# Designing a nanobody against a plasmid stabilization protein

An arginine sits on a strand at the binding site, its long, positively charged side chain able to form salt bridges, donate hydrogen bonds or lie against other residues. It belongs to our target, a plasmid stabilization system protein from Maricaulaceae, and the binder is a nanobody. Every structure here is computed, and every statement about binding rests on a prediction of the interface, with nothing measured.

Target sequence: MRIELSTRAAADLRNLYLQGAEDFGILQAENYLATLEDSLRLIGEFPYAGTAGNSTDPTLRAYSVKSHRILYRIRDGSVPLIIRILHARQLPPELA

Starting nanobody: EVQLVESGGGLVQAGGSLRLSCVASGITISGDLMAWYRQPPGNERDWVATIDDGGTTYADSVKGRFTVSRDNAKNTLYLQMNSLEPEDTATYYCWDILDLIWGQGTLVTVSS

Numbering runs sequentially along each chain, with no antibody scheme. Residues marked "target" are the target's, and all others are the nanobody's. Each step is compared with the working design, the best so far.

## Step 1: L33V

Problem: What does shortening this CDR1 leucine to valine do?

Solution: It is predicted to strengthen binding, and V33 enters the working design. Leucine lies against target R73 and I83, while valine keeps only I83. T50 gains a backbone hydrogen bond with target R73 and I97 reaches target L60, though R45 loses its salt bridge to target E94. The smaller side chain may let its neighbours settle closer.

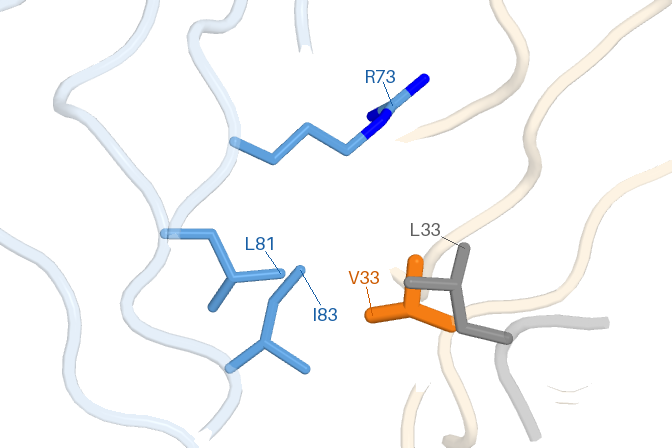
L33V beside target R73, L81 and I83, with the old side chain gray, the new one orange and target residues blue. Here and below, any dashes link polar atoms that lie close in one sampled model; the text goes by what most predictions agree on, which may be fewer bonds.

## Step 2: G54K and G55S

Problem: How does CDR2 fare when two glycines acquire side chains?

Solution: Predicted affinity rises, and both substitutions are kept. The glycines offer little contact, whereas K54 forms a salt bridge with target E4, and S55 hydrogen-bonds to target R73 and rests against target R75. D52 also gains a salt bridge to target R75. This step alone cannot divide the credit.

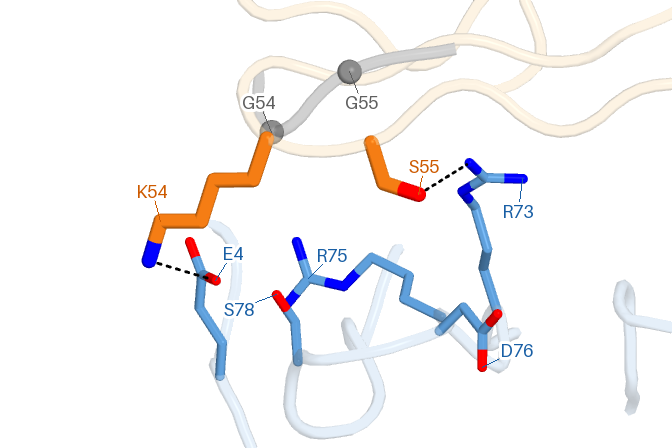
G54K and G55S near target E4, R73 and R75.

## Step 3: D52V and W95Y

Problem: What follows from valine in CDR2 and a smaller aromatic ring in CDR3?

Solution: The variant ranks far lower, and no reliable binding arrangement emerges. In the working design, D52 pairs with target R73 and R75, while W95 covers target L60, E94 and L95. Losing the charge, the broad ring or both could be responsible.

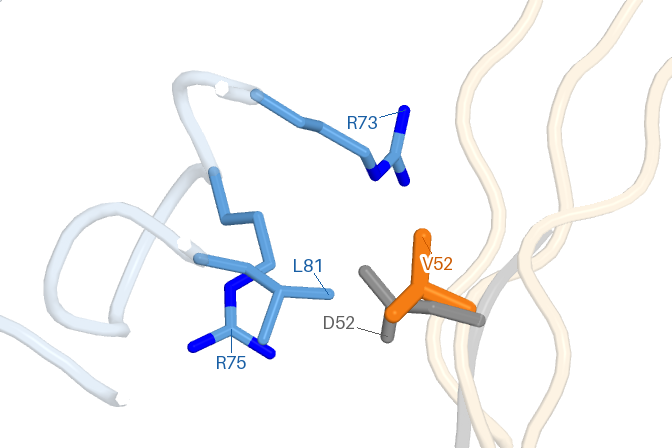
D52V laid onto the earlier design's pose, near target R73, R75 and L81.

## Step 4: K54Y

Problem: How does tyrosine compare with lysine at this CDR2 position?

Solution: It is predicted to weaken binding sharply. The salt bridge to target E4 disappears, and the ring only grazes target E4 and R75. Neighbouring S55 also loses contacts. A neutral ring seems a poor replacement for a positive charge facing glutamate.

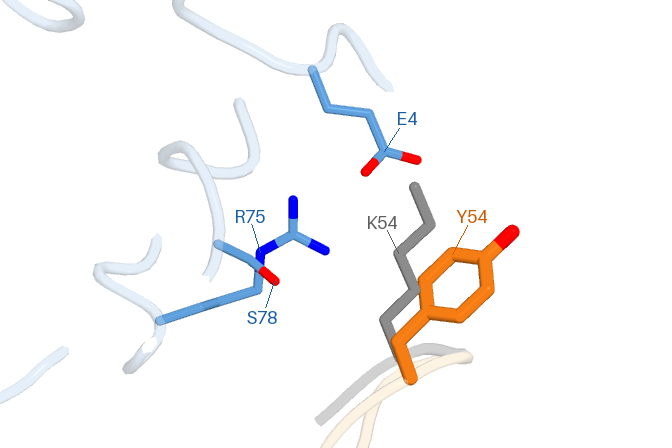
K54Y near target E4 and R75.

## Step 5: T57S and D99L

Problem: What if CDR2 loses a methyl group and CDR3 trades an acid for leucine?

Solution: Predicted affinity falls. S57 preserves threonine's hydrogen bond to target R73, but L99 hardly reaches target R8, with which aspartate forms a salt bridge. The missing charge is the likelier cause, although the substitutions are not separated here.

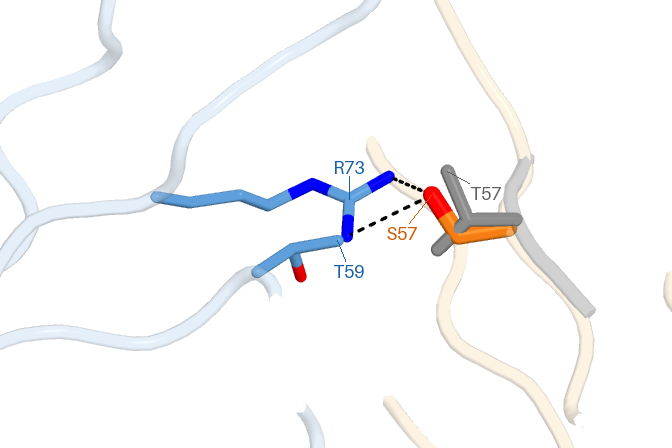
T57S near target T59 and R73.

## Step 6: T56Q and W95E

Problem: How do glutamine in CDR2 and glutamate in CDR3 affect the complex?

Solution: Together they are predicted to destabilize it greatly. Position 56 only brushes target R73 with either side chain. E95, however, gives up tryptophan's contacts with target L60, E94 and L95 and brings a negative charge close to target E94. Lost packing and repulsion are plausible causes.

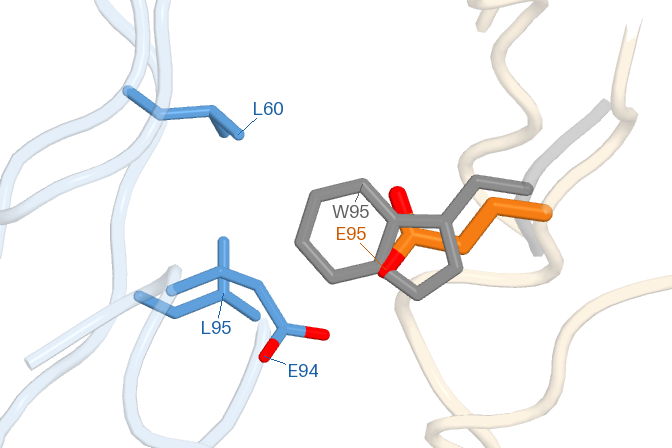
W95E near target L60, E94 and L95.

## Step 7: S55T and I97T

Problem: What comes of placing threonine in both CDR2 and CDR3?

Solution: This design ranks lower. T55 retains a hydrogen bond to target R73 but loses serine's backbone bond to it. T97 touches target I83 instead of target L60, a nonpolar neighbour that may prefer isoleucine. Either change could carry the cost.

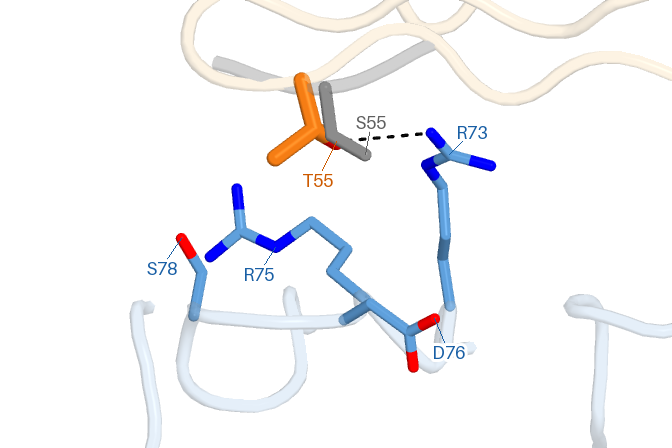
S55T near target R73, R75 and D76.

## Step 8: K54G

Problem: What happens when position 54 alone returns to glycine?

Solution: Predicted affinity falls steeply. Glycine has no side chain to pair with target E4, and W95 also slips away from target L60 and E94. Since S55 remains, this isolates a contribution from the lysine, probably through its charge.

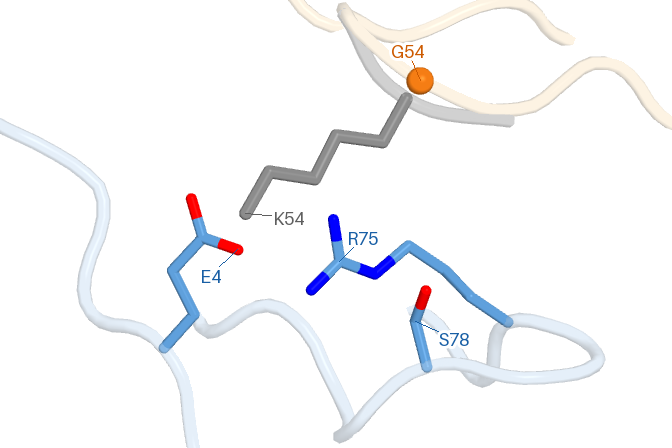
K54G near target E4, R75 and S78.

## Step 9: I97V and D99S

Problem: How does CDR3 respond to two smaller side chains?

Solution: The pair is predicted to weaken binding considerably. V97 meets target I83 in place of target L60, and S99 scarcely contacts target R8, so that salt bridge is gone. Both changes echo earlier losses, but their shares remain unknown.

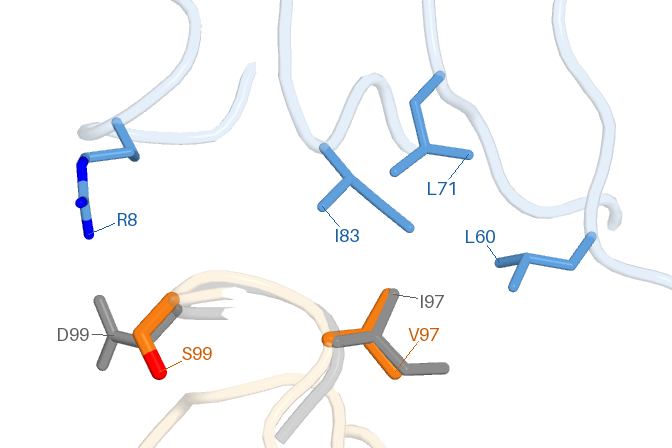
I97V and D99S near target R8, L60 and I83.

## Step 10: T56I and L98T

Problem: What if CDR2 gains a nonpolar residue while CDR3 gains a polar one?

Solution: The variant ranks far higher and becomes the working design. I56, like threonine, only skims target R73. T98 keeps leucine's contact with target R8 and backbone hydrogen bond to target R84, but leaves target I83. Elsewhere, D46 hydrogen-bonds to target T56 and L100 meets target L86. These modest shifts do not explain so large a gain, and neither substitution can be singled out.

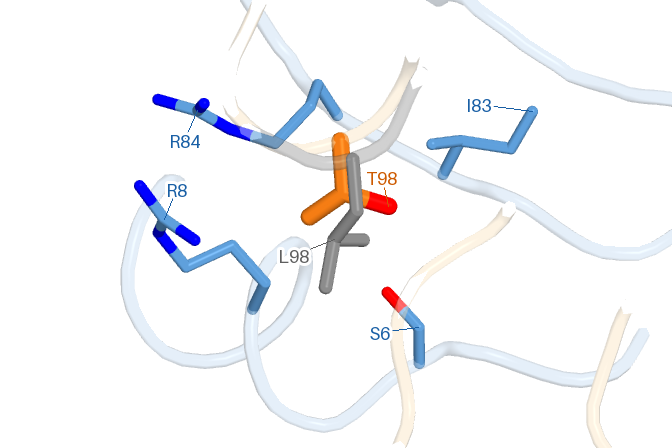
L98T near target R8, I83 and R84.

## Step 11: T50E and I97M

Problem: What do longer side chains do here in CDR2 and CDR3?

Solution: Predicted affinity drops a long way. E50 gains a salt bridge to target R73 and a hydrogen bond to target T59, but sets its charge beside target D57, threonine's hydrogen-bond partner. M97 keeps target L60 and loses target I83. Repulsion may outweigh the new bridge, a reason to check every neighbour of an added charge.

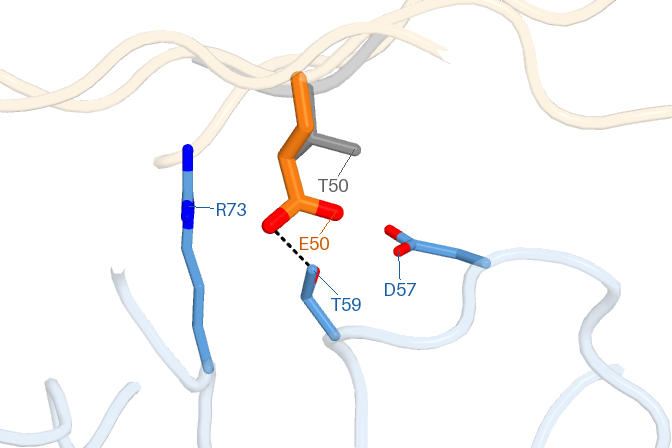
T50E among target D57, T59 and R73.

## Step 12: T57S

Problem: What does this CDR2 serine do on its own?

Solution: The design ranks about the same, and T57 stays. Either residue hydrogen-bonds to target R73, so the methyl group appears dispensable. This points toward D99L as the cost in step 5, though the working design has since changed.

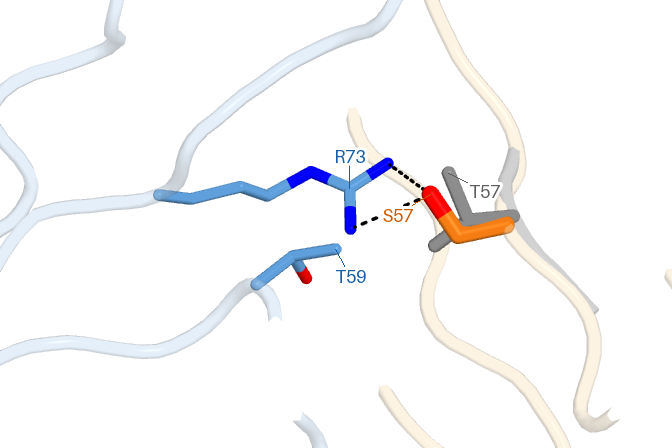
T57S beside target T59 and R73.

## Step 13: D52Y

Problem: How does tyrosine fare in place of the CDR2 aspartate?

Solution: It is predicted to destabilize the complex. Y52 still touches target L81 and adds a hydrogen bond to target E4, but the salt bridges to target R73 and R75 vanish, as does the one between K54 and target E4. The hydrogen bond apparently cannot make up for them.

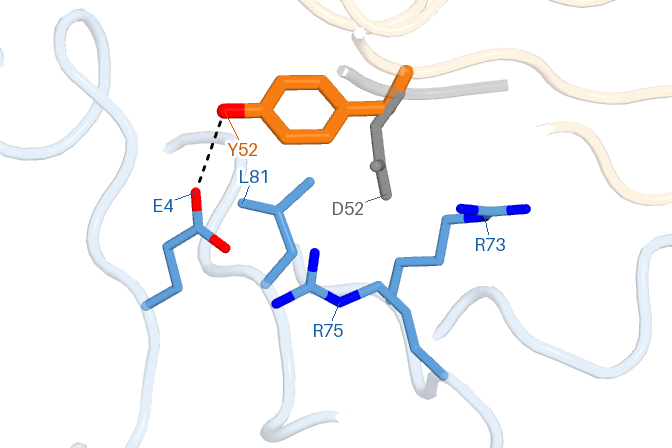
D52Y among target E4, R73, R75 and L81.

## Step 14: D99E

Problem: What does lengthening the CDR3 acid do?

Solution: Predicted affinity is essentially unchanged, and D99 stays. Glutamate maintains the salt bridge to target R8. Set beside the leucine and serine variants, this suggests that charge matters more than exact length.

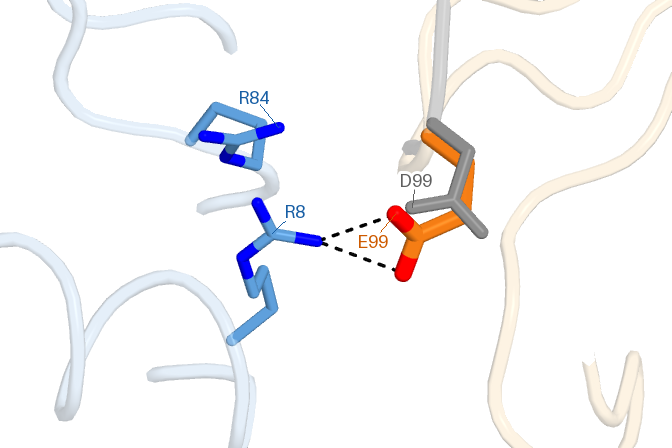
D99E near target R8 and R84.

## Step 15: T50V and D52Y

Problem: What happens when a valine in CDR2 accompanies the tyrosine at 52?

Solution: The combination ranks far lower. Y52 again lacks aspartate's salt bridges. V50 stays against target R73 but has no hydroxyl for target D57, and W47 loses its own hydrogen bond to that residue. The drop exceeds that of D52Y alone, suggesting that threonine's hydroxyl matters.

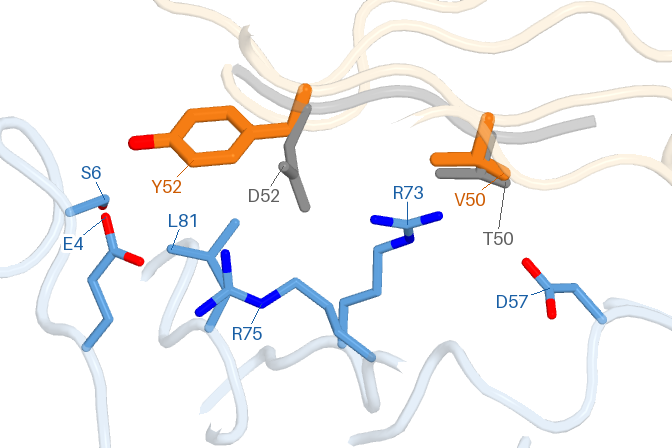
T50V and D52Y near target E4, D57, R73 and R75.

## Step 16: S55Y and I56L

Problem: How does CDR2 take an aromatic ring with a leucine next door?

Solution: Predicted binding holds about level, and neither substitution is kept. Y55 gives up one of serine's hydrogen bonds but retains the backbone bond to target R73, lies along target R75 and D76, and hydrogen-bonds to the backbone of target D76. L56 remains as marginal to target R73 as isoleucine. Gains and losses may cancel.

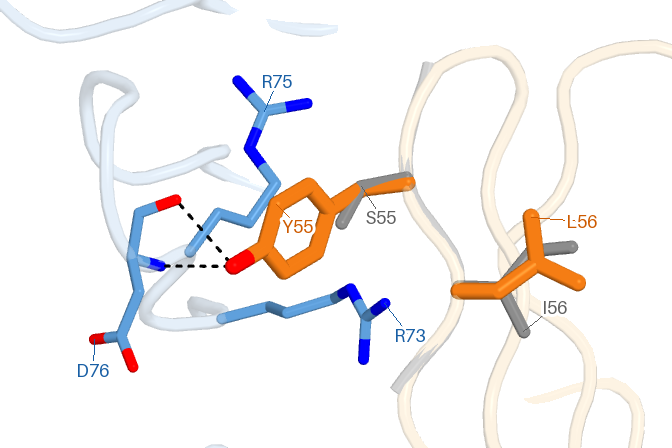
S55Y and I56L near target R73, R75 and D76.

## Step 17: K54R

Problem: How does arginine compare with lysine in CDR2?

Solution: The ranking hardly moves, so K54 remains. Arginine preserves the salt bridge to target E4, although it also approaches the like charge of target R75. Either positive residue seems to serve, unlike tyrosine or glycine.

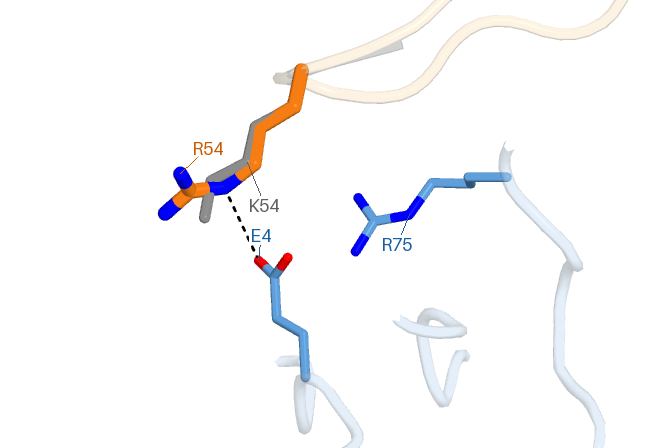
K54R near target E4 and R75.

## Step 18: K54G and T98E

Problem: What results from pairing glycine in CDR2 with glutamate in CDR3?

Solution: These substitutions are predicted to weaken binding. G54 again forfeits the bridge to target E4. E98 keeps the backbone hydrogen bond to target R84 but shifts from target R8 to target I83, forming no salt bridge. Given step 8, glycine could account for the loss, leaving glutamate's effect uncertain.

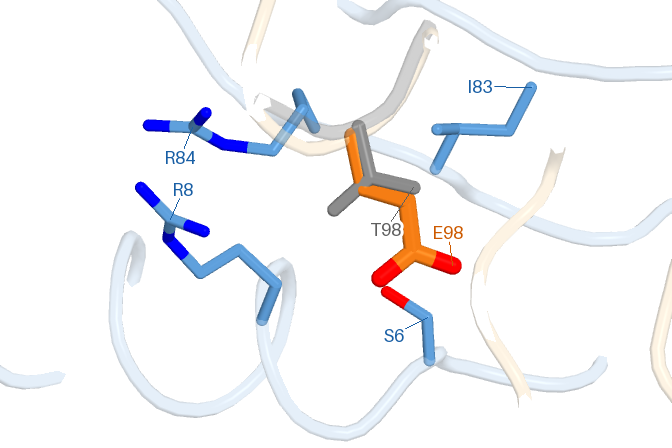
T98E near target R8, I83 and R84.

## Step 19: V33F and I97D

Problem: What do phenylalanine in CDR1 and aspartate in CDR3 bring?

Solution: The variant ranks far lower, and the prediction finds no dependable placement on the target. In the working design, V33 and I97 both touch target I83, and I97 also meets target L60. A bulky ring might crowd this nonpolar patch, and a charge would be costly to bury there, but the two effects cannot be separated.

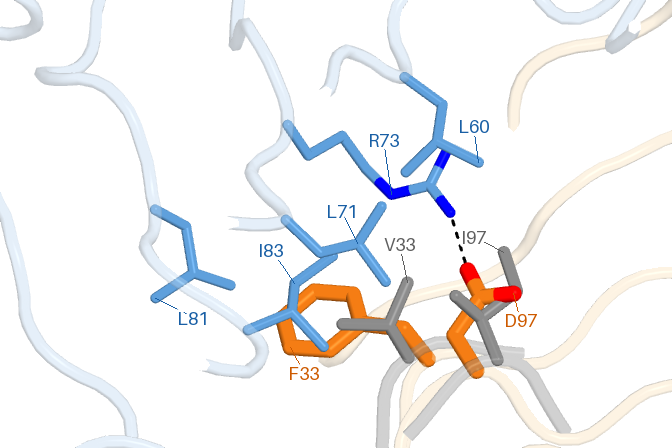
V33F and I97D near target L60, R73 and I83.

## What this target wants

The best design overall is that of step 10, carrying L33V, G54K, G55S, T56I and L98T. It ranks far higher than the starting nanobody, and its interface is predicted with confidence.

Final nanobody: EVQLVESGGGLVQAGGSLRLSCVASGITISGDVMAWYRQPPGNERDWVATIDDKSITYADSVKGRFTVSRDNAKNTLYLQMNSLEPEDTATYYCWDITDLIWGQGTLVTVSS

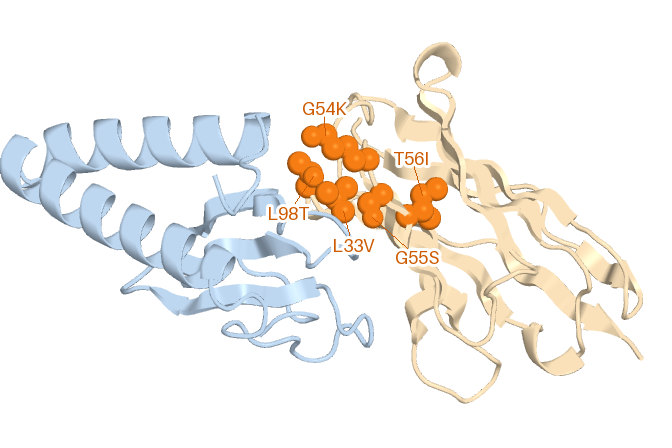
The whole final complex, with the target pale blue, the nanobody pale orange and side chains that differ from the start as orange spheres.

The predictions favor matched charges: aspartate at 52 for target R73 and R75, lysine or arginine at 54 for target E4, and aspartate or glutamate at 99 for target R8. Around target R73 they favor small hydroxyl side chains, with threonine at 50 also reaching target D57, threonine or serine at 57, and serine at 55, where tyrosine is tolerated alongside L56.

Over target L60 and I83, they favor nonpolar residues: compact valine at 33, isoleucine at 97 and tryptophan at 95, though the last two are only ever changed alongside other positions. I56 and T98 are favored as a pair, for reasons the contacts leave open. Framework residues Y37, D46 and W47 hold the target loop from S55 to P58, and W102 meets target E94, but no step tests them.

The predictions argue against removing the paired charges, placing an acid beside target D57 or E94, and bringing bulk at 33 together with charge at 97 to the nonpolar patch.